The target is a DUF59 domain-containing protein from Micrococcales: MTPPRTTAEPAGDERMRQLQAARDALSYVFDPELEVDLVNLGLVYGIEHDADGTIVLTLTLTTPECPLTHRIEQDIDFHLKHVVPAYRISWVWIPRWHEGLITEEGRDMLLTAGYRVSVRKFGL

Starting antibody Fv (each chain numbered sequentially; H: and L: mark its residues, and target residues have no prefix): VH: QVQLQQSGSEMARPGASVKLPCKASGDTSTNYAVHWVKQRHGHGPEWIGNIYTSYDLINYAEKFKNKVTLTVDRSSRTVYMHLSRLTSEDSAVYYCTRRLFGVPKTYWGQGTSLTVSS VL: DILMTQTPLSLPVSLGDQASISCRSSQNIEGILGYNALEWYLQRPGQSPKLLIYKASNRDSGVPDRFSGSGSGTDFTLKISRVEAEDLGIYYCFQRYRFKGTFGGGTKLEIK

Structure prediction before any mutation:
């Protein structure tokens, strides 16, 4: 049970800063197959604090059988370990990732790289 | 424009080791892959392996897995290919190539000619 | 490792002919989003390989439109609509599916 907020304005600002810093850090972490960052591929399903104040990164991948989950975790740690006080990763495979989750910027990156992504077919 | 600097020639004796540099200039990108290619005179190219510099993700062709080690020095933007236990079969031109993430452009070095002789 | 088989090994032509080179992979190399992880290179004597086609069908910058790539999955083709003298040399396909690569054995395009 979360205690009531009384004088938590500084703590609330710090929590929001931590969430934004985590999201920004994830934009430097790339899917090594598609060569686009996790944020622009729509692989970040959520970033939020748990009851203990630990940041929970709810992440997926383009395929659930990706053998490189550990290496992606290492890159996340490199970018996050000095940015937020505590985090953990929650890998989820439902709902399944699909190309409609790719941001507009991510689609532009993929088109430039020579992929044939569907233009706004699912996410207009 | 990205340029890849390789040494022109290297000589070594059988049984020794050698360290071949591939230095990038012309940009400040930190997200890229460097691939290495071996080509012996009169033969087709062979893919050796790659290194993804952001992840320290390193992959080798099975043939080279116990011959080659790839490393990166990010401060100098140099990737090194270490070849061990050299034999005459290692005499070849070794190319490095570089591909930045999200860009459909591949840059080739001019190659290092390695000669292994007793 | 994924094997890449090229045919023919040698392709004699006259200038102006159409040429067609085949490359077959030992497994499907179609990645996520349906891309095919296949490249075509031309190597002339004394030079490094030069990229012609990436992702099976995209021409690299500066490559003439007489070069076209096609295919998906395991079977890929490079076509040259009208062979010119500068097109002579050895053509290699290269797969880069996921994180590893393999070159094909090569096809020598030469004058009859």

All structures were computed and all binding outcomes inferred from them; nothing was measured.

Round 1 made the swaps H:F101N/L:Y35W/L:K55H/L:R98Y. H:Phe101 had rested against Phe30 and Glu35, and L:Tyr35 had hydrogen-bonded to Glu33 and touched Tyr115. L:Lys55 had bonded to the Ala113 backbone, and L:Arg98 had formed a salt bridge with Glu33. The variant ranked far lower than the start. It could not be placed reliably on the target, so its contacts were unknown, though disturbing aromatic packing and several polar partners at once was a plausible cause.

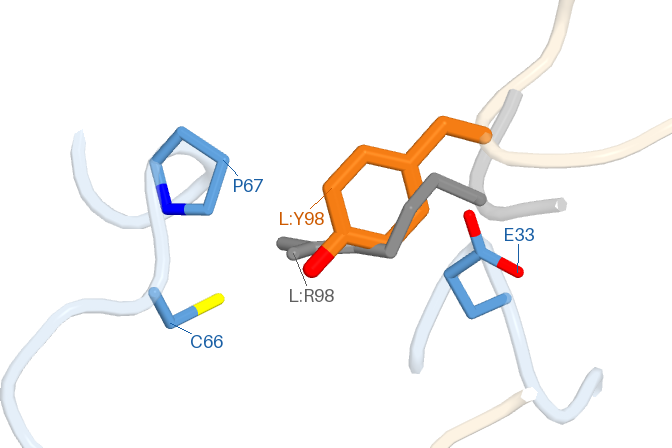
L:R98Y beside Glu33, Cys66 and Pro67, with the old side chain in gray, the new one in orange and target residues in blue. Only one of the repeated predictions is pictured each time, with dashes for its possible hydrogen bonds; a bond that most other predictions lack is treated as absent in the text.

Round 2 applied H:R99H/L:N36S to the start, where neither residue had a lasting contact with the target. The predicted effect was positive, and this became the working design. H:His99 lay against Glu35 and hydrogen-bonded to it, L:Ser36 stayed out of contact, and H:Leu57 lost Pro32. The compact imidazole probably met the carboxylate more neatly than a long arginine could, although neither swap was tested alone.

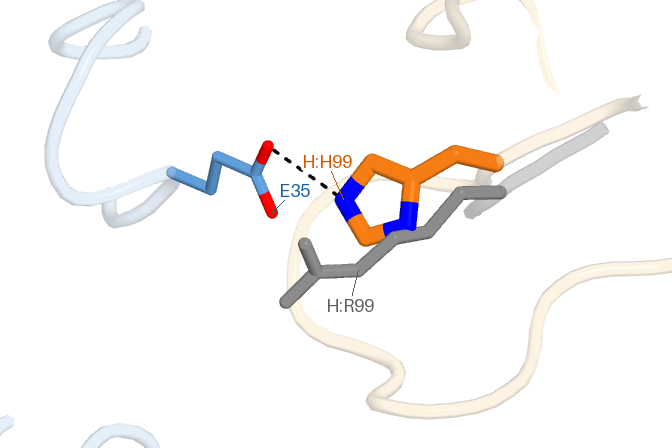
H:R99H next to the target's Glu35.

In round 3, H:H99R/H:F101L/L:R98N replaced the histidine bonded to Glu35, the ring lying against Phe30, Pro32 and Glu35, and the arginine paired with Glu33. It scored far below the working design and gave no dependable model of the complex. Leucine lacks a flat aromatic face and asparagine lacks a charge, so the hold on this acidic loop may have failed in several places together.

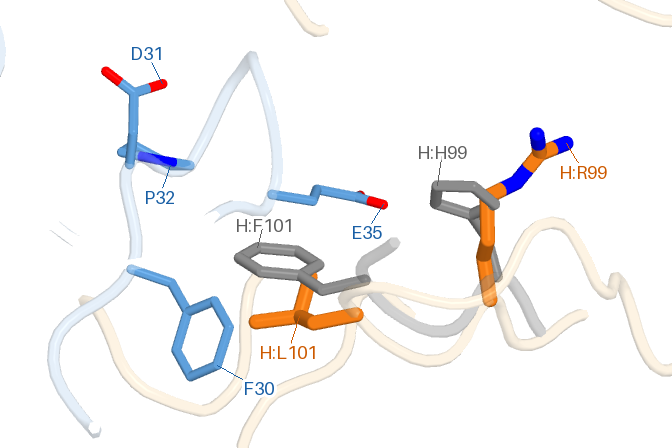
H:F101L/H:H99R with Phe30, Asp31, Pro32 and Glu35.

Round 4 tried H:L57E/L:Y54A. H:Leu57 had sat against Leu68, while the framework residue L:Tyr54 had only grazed Thr112, Ala113 and Gly114. The modelled interaction got weaker. H:Glu57 touched Arg71 instead of Leu68 but made no salt bridge, L:Ala54 was out of contact, and H:Phe101 lost Pro32. Contacts gained elsewhere with Thr112 and Arg116 did not compensate. A carboxylate was probably a poor replacement for a nonpolar group beside Leu68.

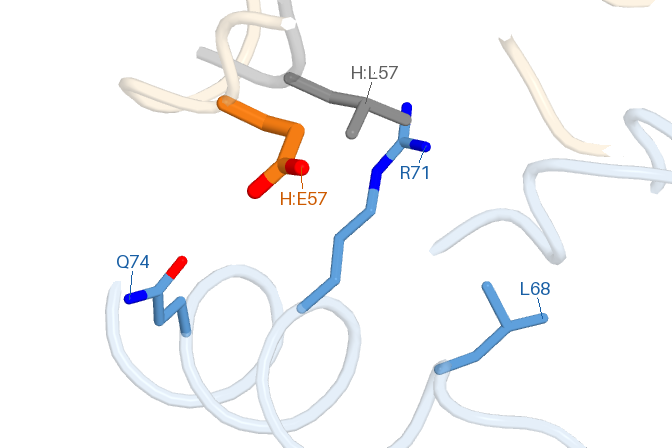
H:L57E near Leu68, Arg71 and Gln74.

Round 5 combined H:Y52M/H:F101N/L:F99Y. All of the old rings had bordered Pro32: H:Tyr52 lightly, H:Phe101 alongside Phe30 and Glu35, and L:Phe99 alongside Glu33 and Leu68. The set was predicted to be very harmful, and its position on the target was uncertain. Proline packs well against aromatic faces, so removing rings or making them more polar may have spoiled its surroundings.

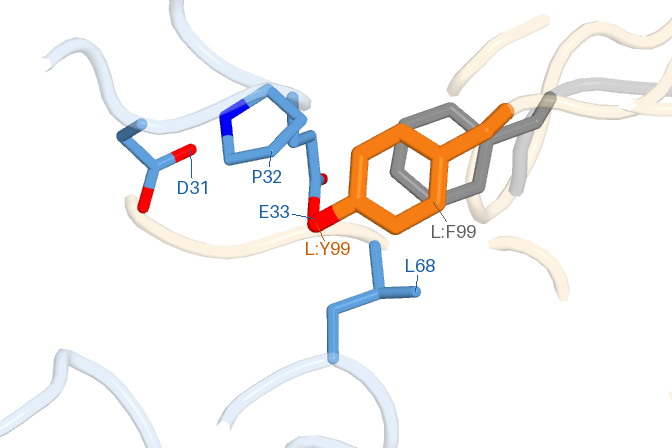
L:F99Y among Asp31, Pro32, Glu33 and Leu68.

Round 6 introduced H:P104G/L:G31T/L:R98E. H:Pro104 had brushed Thr112 and Ala113, L:Gly31 had brushed Glu33, and L:Arg98 had kept its salt bridge to that glutamate. The variant ranked far lower, again without a trustworthy placement. Reversing the charge beside Glu33 would be expected to cause repulsion, and the other swaps could have altered the shapes of their loops.

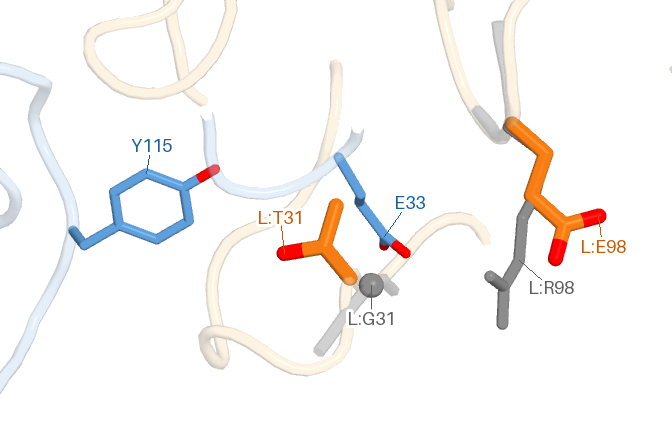
L:R98E/L:G31T laid onto the earlier design's pose, with Glu33 and Tyr115.

Round 7 tested H:P104A/L:I32W. The proline had been at the fringe of Thr112 and Ala113, and L:Ile32, in CDR-L1, had fitted against Glu33, Leu34 and Thr62. The predicted effect was strongly negative. H:Ala104 touched Ala113, while L:Trp32 kept Thr62 and bonded to Glu33 through its backbone but lost Leu34. Farther off, H:Leu57 left Leu68 and H:Gly102 lost its backbone bond to Glu35. These distant losses suggested that a bulky indole or a loosened CDR-H3 had shifted the fit.

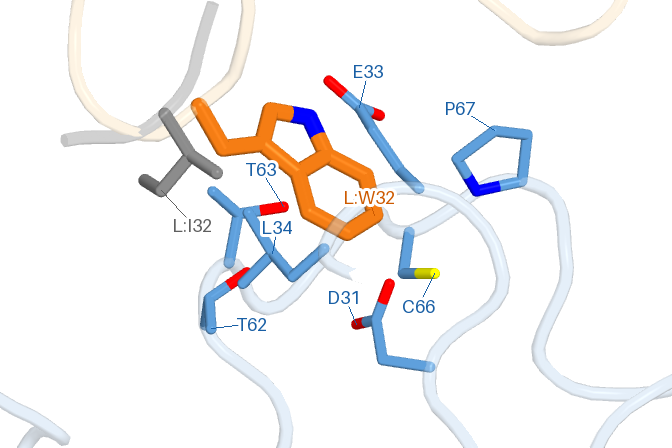
L:I32W with Glu33, Leu34, Thr62 and neighboring target residues.

Round 8, L:I32L/L:Y35R, changed the same isoleucine and the tyrosine that lay against Tyr115. It scored below the working design. L:Leu32 retained Leu34 and Thr62 but not Glu33. L:Arg35 still touched Tyr115 and bonded to the Gly114 backbone, but it brought a positive charge close to Arg116. That repulsion, or the lost packing at Glu33, may have outweighed the new bond.

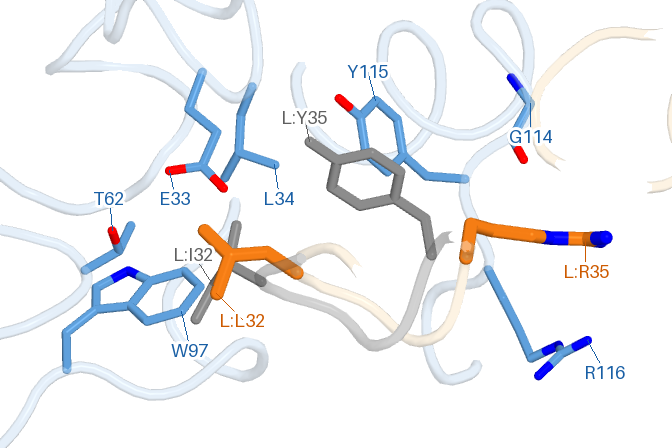
L:I32L/L:Y35R with Glu33, Leu34, Thr62, Gly114, Tyr115 and Arg116.

Round 9 brought H:N31K/H:L57W. H:Asn31, in CDR-H1, had touched Phe30, and H:Leu57, in CDR-H2, had touched Leu68. The modelled interaction got stronger, and both swaps were carried forward. H:Lys31 kept Phe30 while adding a hydrogen bond to the Tyr28 backbone and a salt bridge with Asp75. H:Trp57 spanned Leu68 and Arg71, though H:Tyr55 lost Pro32. Either swap could have helped: the lysine complemented an acid on the target's helix, and the indole covered more of that helix than leucine had.

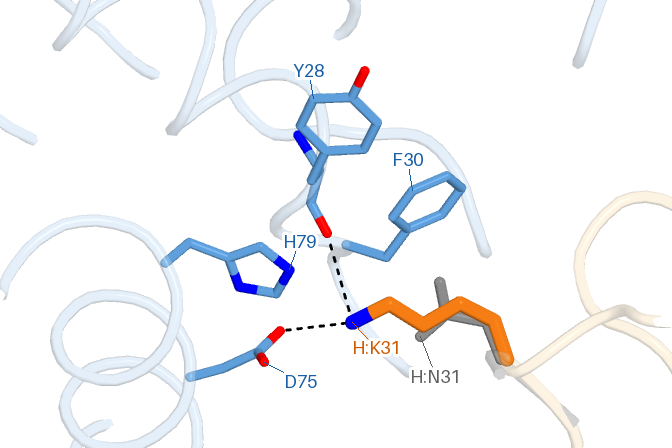
H:N31K among Tyr28, Phe30, Asp75 and His79.

Round 10 made H:K31H/L:I32T/L:Y35I/L:A56V. H:Lys31 had engaged Tyr28, Phe30 and Asp75, and L:Ile32 had met Glu33, Leu34 and Thr62. L:Tyr35 had lain along Tyr115 and Arg116 and bonded to the backbone of Arg116 and Val117, while L:Ala56 had no stable contact. The variant ranked higher and became the working design.

H:His31 kept Phe30, lost the Tyr28 bond and met Asp75 through a hydrogen bond. L:Thr32 added a side-chain bond to Glu33 and reached Trp97. L:Ile35 held only Tyr115, L:Val56 stayed clear, and L:Asn58 came against Gly114. Threonine keeps isoleucine's branching while offering the acid a hydroxyl, which made it a plausible contributor, but the gain belonged to the whole set.

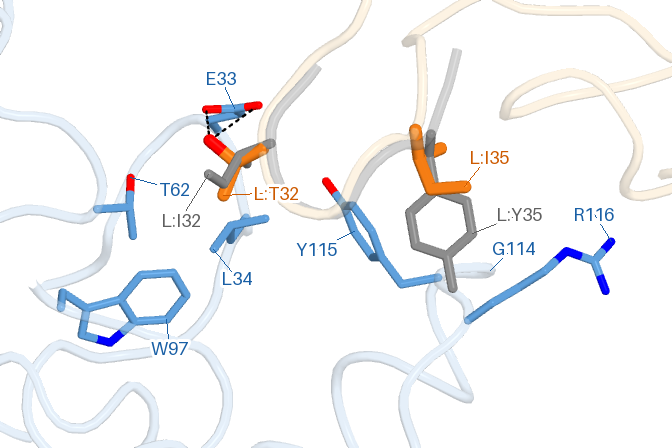
L:I32T/L:Y35I with Glu33, Leu34, Thr62, Trp97, Tyr115 and Arg116.

In round 11 the swaps were H:G102A/L:I35L/L:K55R. The backbone of H:Gly102 had bonded to Glu35, L:Ile35 had touched Tyr115, and L:Lys55 had run along Gly114 and Tyr115 to bond with the Ala113 backbone. They were predicted to be very harmful. H:Ala102 lost the Glu35 bond, L:Arg55 bonded to Tyr115 instead of Ala113, and L:Leu35 kept its contact. H:Tyr55 also lost its bond to the Phe30 backbone. The CDR-H3 turn may need glycine's freedom, and lysine may suit the Ala113 carbonyl better than a broad guanidinium does.

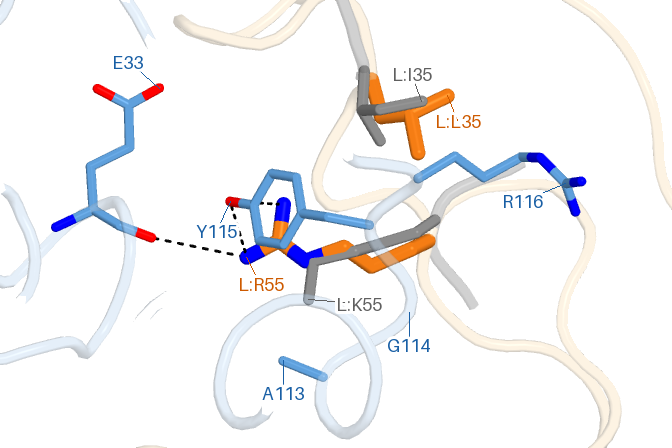
L:K55R/L:I35L beside Glu33 and the stretch from Ala113 to Arg116.

Round 12 tried H:Y55Q/H:K105P. H:Tyr55 had bonded to the Phe30 backbone and touched Pro32, Arg71 and Asp75, whereas H:Lys105 had no persistent partner. The pair ranked about level with the working design and was not kept. H:Gln55 touched and hydrogen-bonded to Asp75, and H:Pro105 remained out of contact. H:His31 gained the Tyr28 backbone bond, while L:Thr32 lost Trp97. The new polar contacts apparently made up for the missing ring.

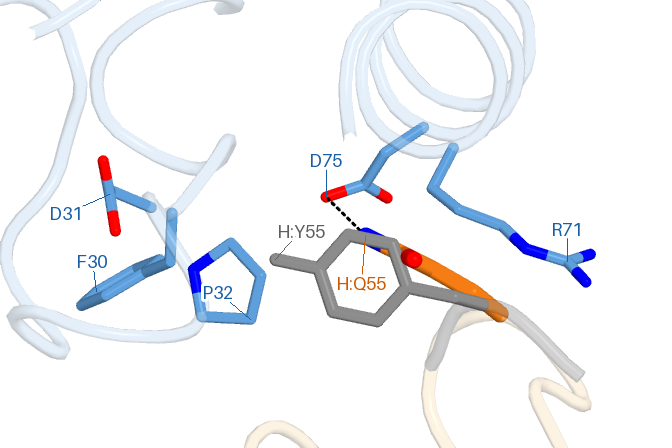
H:Y55Q with Phe30, Pro32, Arg71 and Asp75.

Round 13 used H:A33V/H:Y55Q/H:L100R. H:Tyr55 had the same partners as before, H:Ala33 had no regular contact, and H:Leu100 had skimmed Glu35. This combination scored above the working design and was adopted. H:Gln55 lay against Asp75 and Phe78, H:His31 gained the Tyr28 bond, and H:Val33 and H:Arg100 only grazed Glu35. The contacts did not clearly explain the gain. Since glutamine had brought no net benefit in round 12, support for the loops from valine or added positive charge near the target's acids may have mattered.

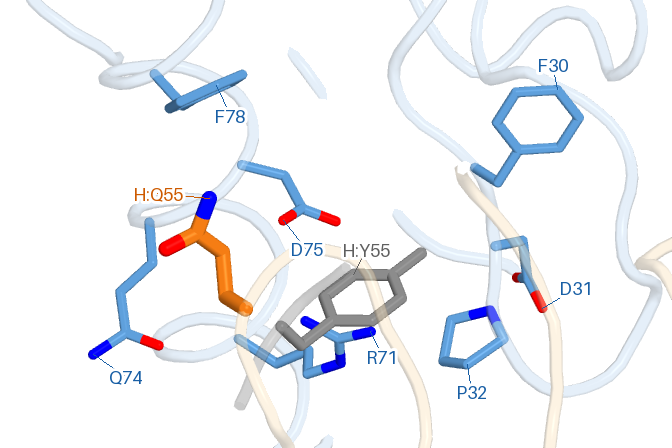
H:Y55Q with Phe30, Pro32, Arg71, Asp75 and Phe78.

Round 14, H:F101M/L:K55W, replaced the ring against Phe30, Pro32 and Glu35 and the lysine bonded to the Ala113 backbone. The modelled interaction became much weaker, and no reliable arrangement of the complex emerged. Methionine is nonpolar but not flat, and tryptophan has neither lysine's slimness nor its charge, so either swap could have been responsible.

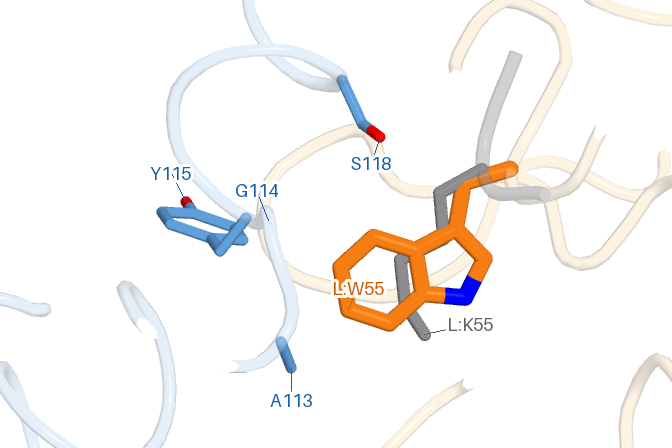
L:K55W near Ala113, Gly114, Tyr115 and Ser118.

Round 15 combined H:W57G/H:R100Y/H:G102E/L:S57I. H:Trp57 had covered Pro32, Leu68 and Arg71, and H:Gly102 had bonded to Glu35. H:Arg100 and L:Ser57 had lightly touched Glu35 and Arg116, respectively. The result ranked far lower. H:Gly57 scarcely reached Arg71, H:Tyr100 was out of contact, and H:Glu102 touched Phe30 but lost the Glu35 bond. L:Ile57 settled against Arg116, while H:Ser54 lost a bond to Asp75. Removing the indole and putting an acid beside the acidic loop were the likeliest costs.

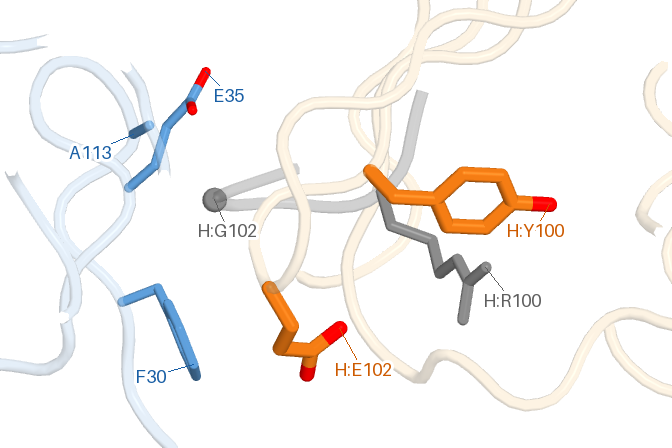
H:G102E/H:R100Y with Phe30, Glu35 and Ala113.

Round 16 made L:G31S/L:L33N in CDR-L1. L:Gly31 had just reached Glu33, and L:Leu33 had nestled among Glu99, Leu110 and Tyr115. The predicted effect was large and negative. Neither new residue held a contact, and L:Thr32 lost its backbone bond to Glu33, although L:Arg98 regained a salt bridge there. A polar amide probably could not stand in for leucine on this largely nonpolar patch, and serine may also have constrained the loop.

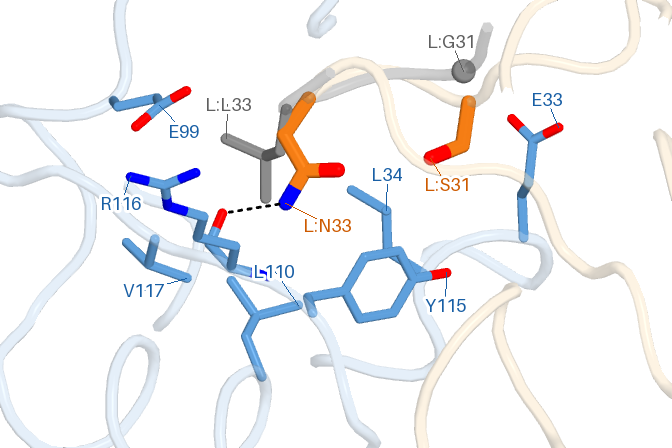
L:L33N/L:G31S with Glu33, Leu34, Glu99, Leu110 and Tyr115.

The best design was that of round 13, which ranked far higher than the start and had a confidently predicted interface. It carried H:N31H/H:A33V/H:Y55Q/H:L57W/H:R99H/H:L100R and L:I32T/L:Y35I/L:N36S/L:A56V.

Its sequence was: VH: QVQLQQSGSEMARPGASVKLPCKASGDTSTHYVVHWVKQRHGHGPEWIGNIYTSQDWINYAEKFKNKVTLTVDRSSRTVYMHLSRLTSEDSAVYYCTRHRFGVPKTYWGQGTSLTVSS VL: DILMTQTPLSLPVSLGDQASISCRSSQNIEGTLGISALEWYLQRPGQSPKLLIYKVSNRDSGVPDRFSGSGSGTDFTLKISRVEAEDLGIYYCFQRYRFKGTFGGGTKLEIK

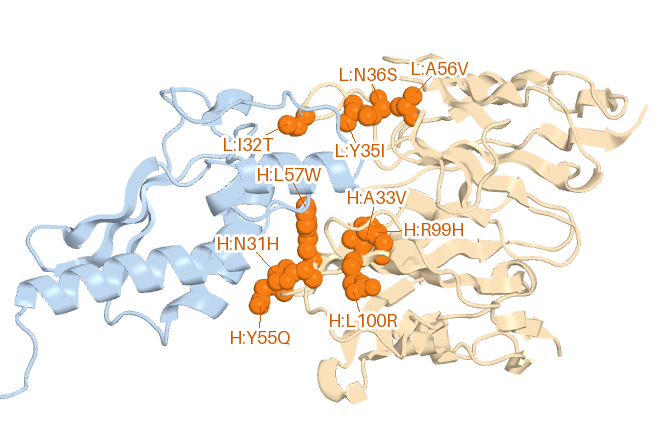
The whole final complex, with the target in pale blue, the binder in pale orange and side chains that differ from the start as orange spheres.

The predictions favored a binder that surrounded the loop from Phe30 to Glu35 with aromatic rings and hydrogen-bond donors. H:Phe101, L:Phe99, H:Tyr52 and H:Trp57 enclosed Pro32. H:His99 and the backbone of H:Gly102 met Glu35, and the small, hydroxyl-bearing L:Thr32 met Glu33. Along the neighboring helix, the models preferred a broad ring at H:57 for Leu68 and Arg71, and lysine or histidine at H:31 near Tyr28, Phe30 and Asp75. In the best design, H:Ser54 supplied the bond to Asp75. Around Tyr115, they favored nonpolar L:Leu33 and L:Ile35, with L:Lys55 reaching the Ala113 backbone. They also favored keeping L:Arg98, which paired with Glu33 at the start and Glu65 at the end.

Every variant that replaced H:Phe101, H:Gly102, H:Pro104, L:Leu33, L:Lys55, L:Arg98 or L:Phe99 scored far below its working design, though always with other swaps that could share the blame. With the same caution, the predictions argued against acids at H:57, H:102 or L:98, a bulky ring at L:32, and a positive charge at L:35 beside Arg116.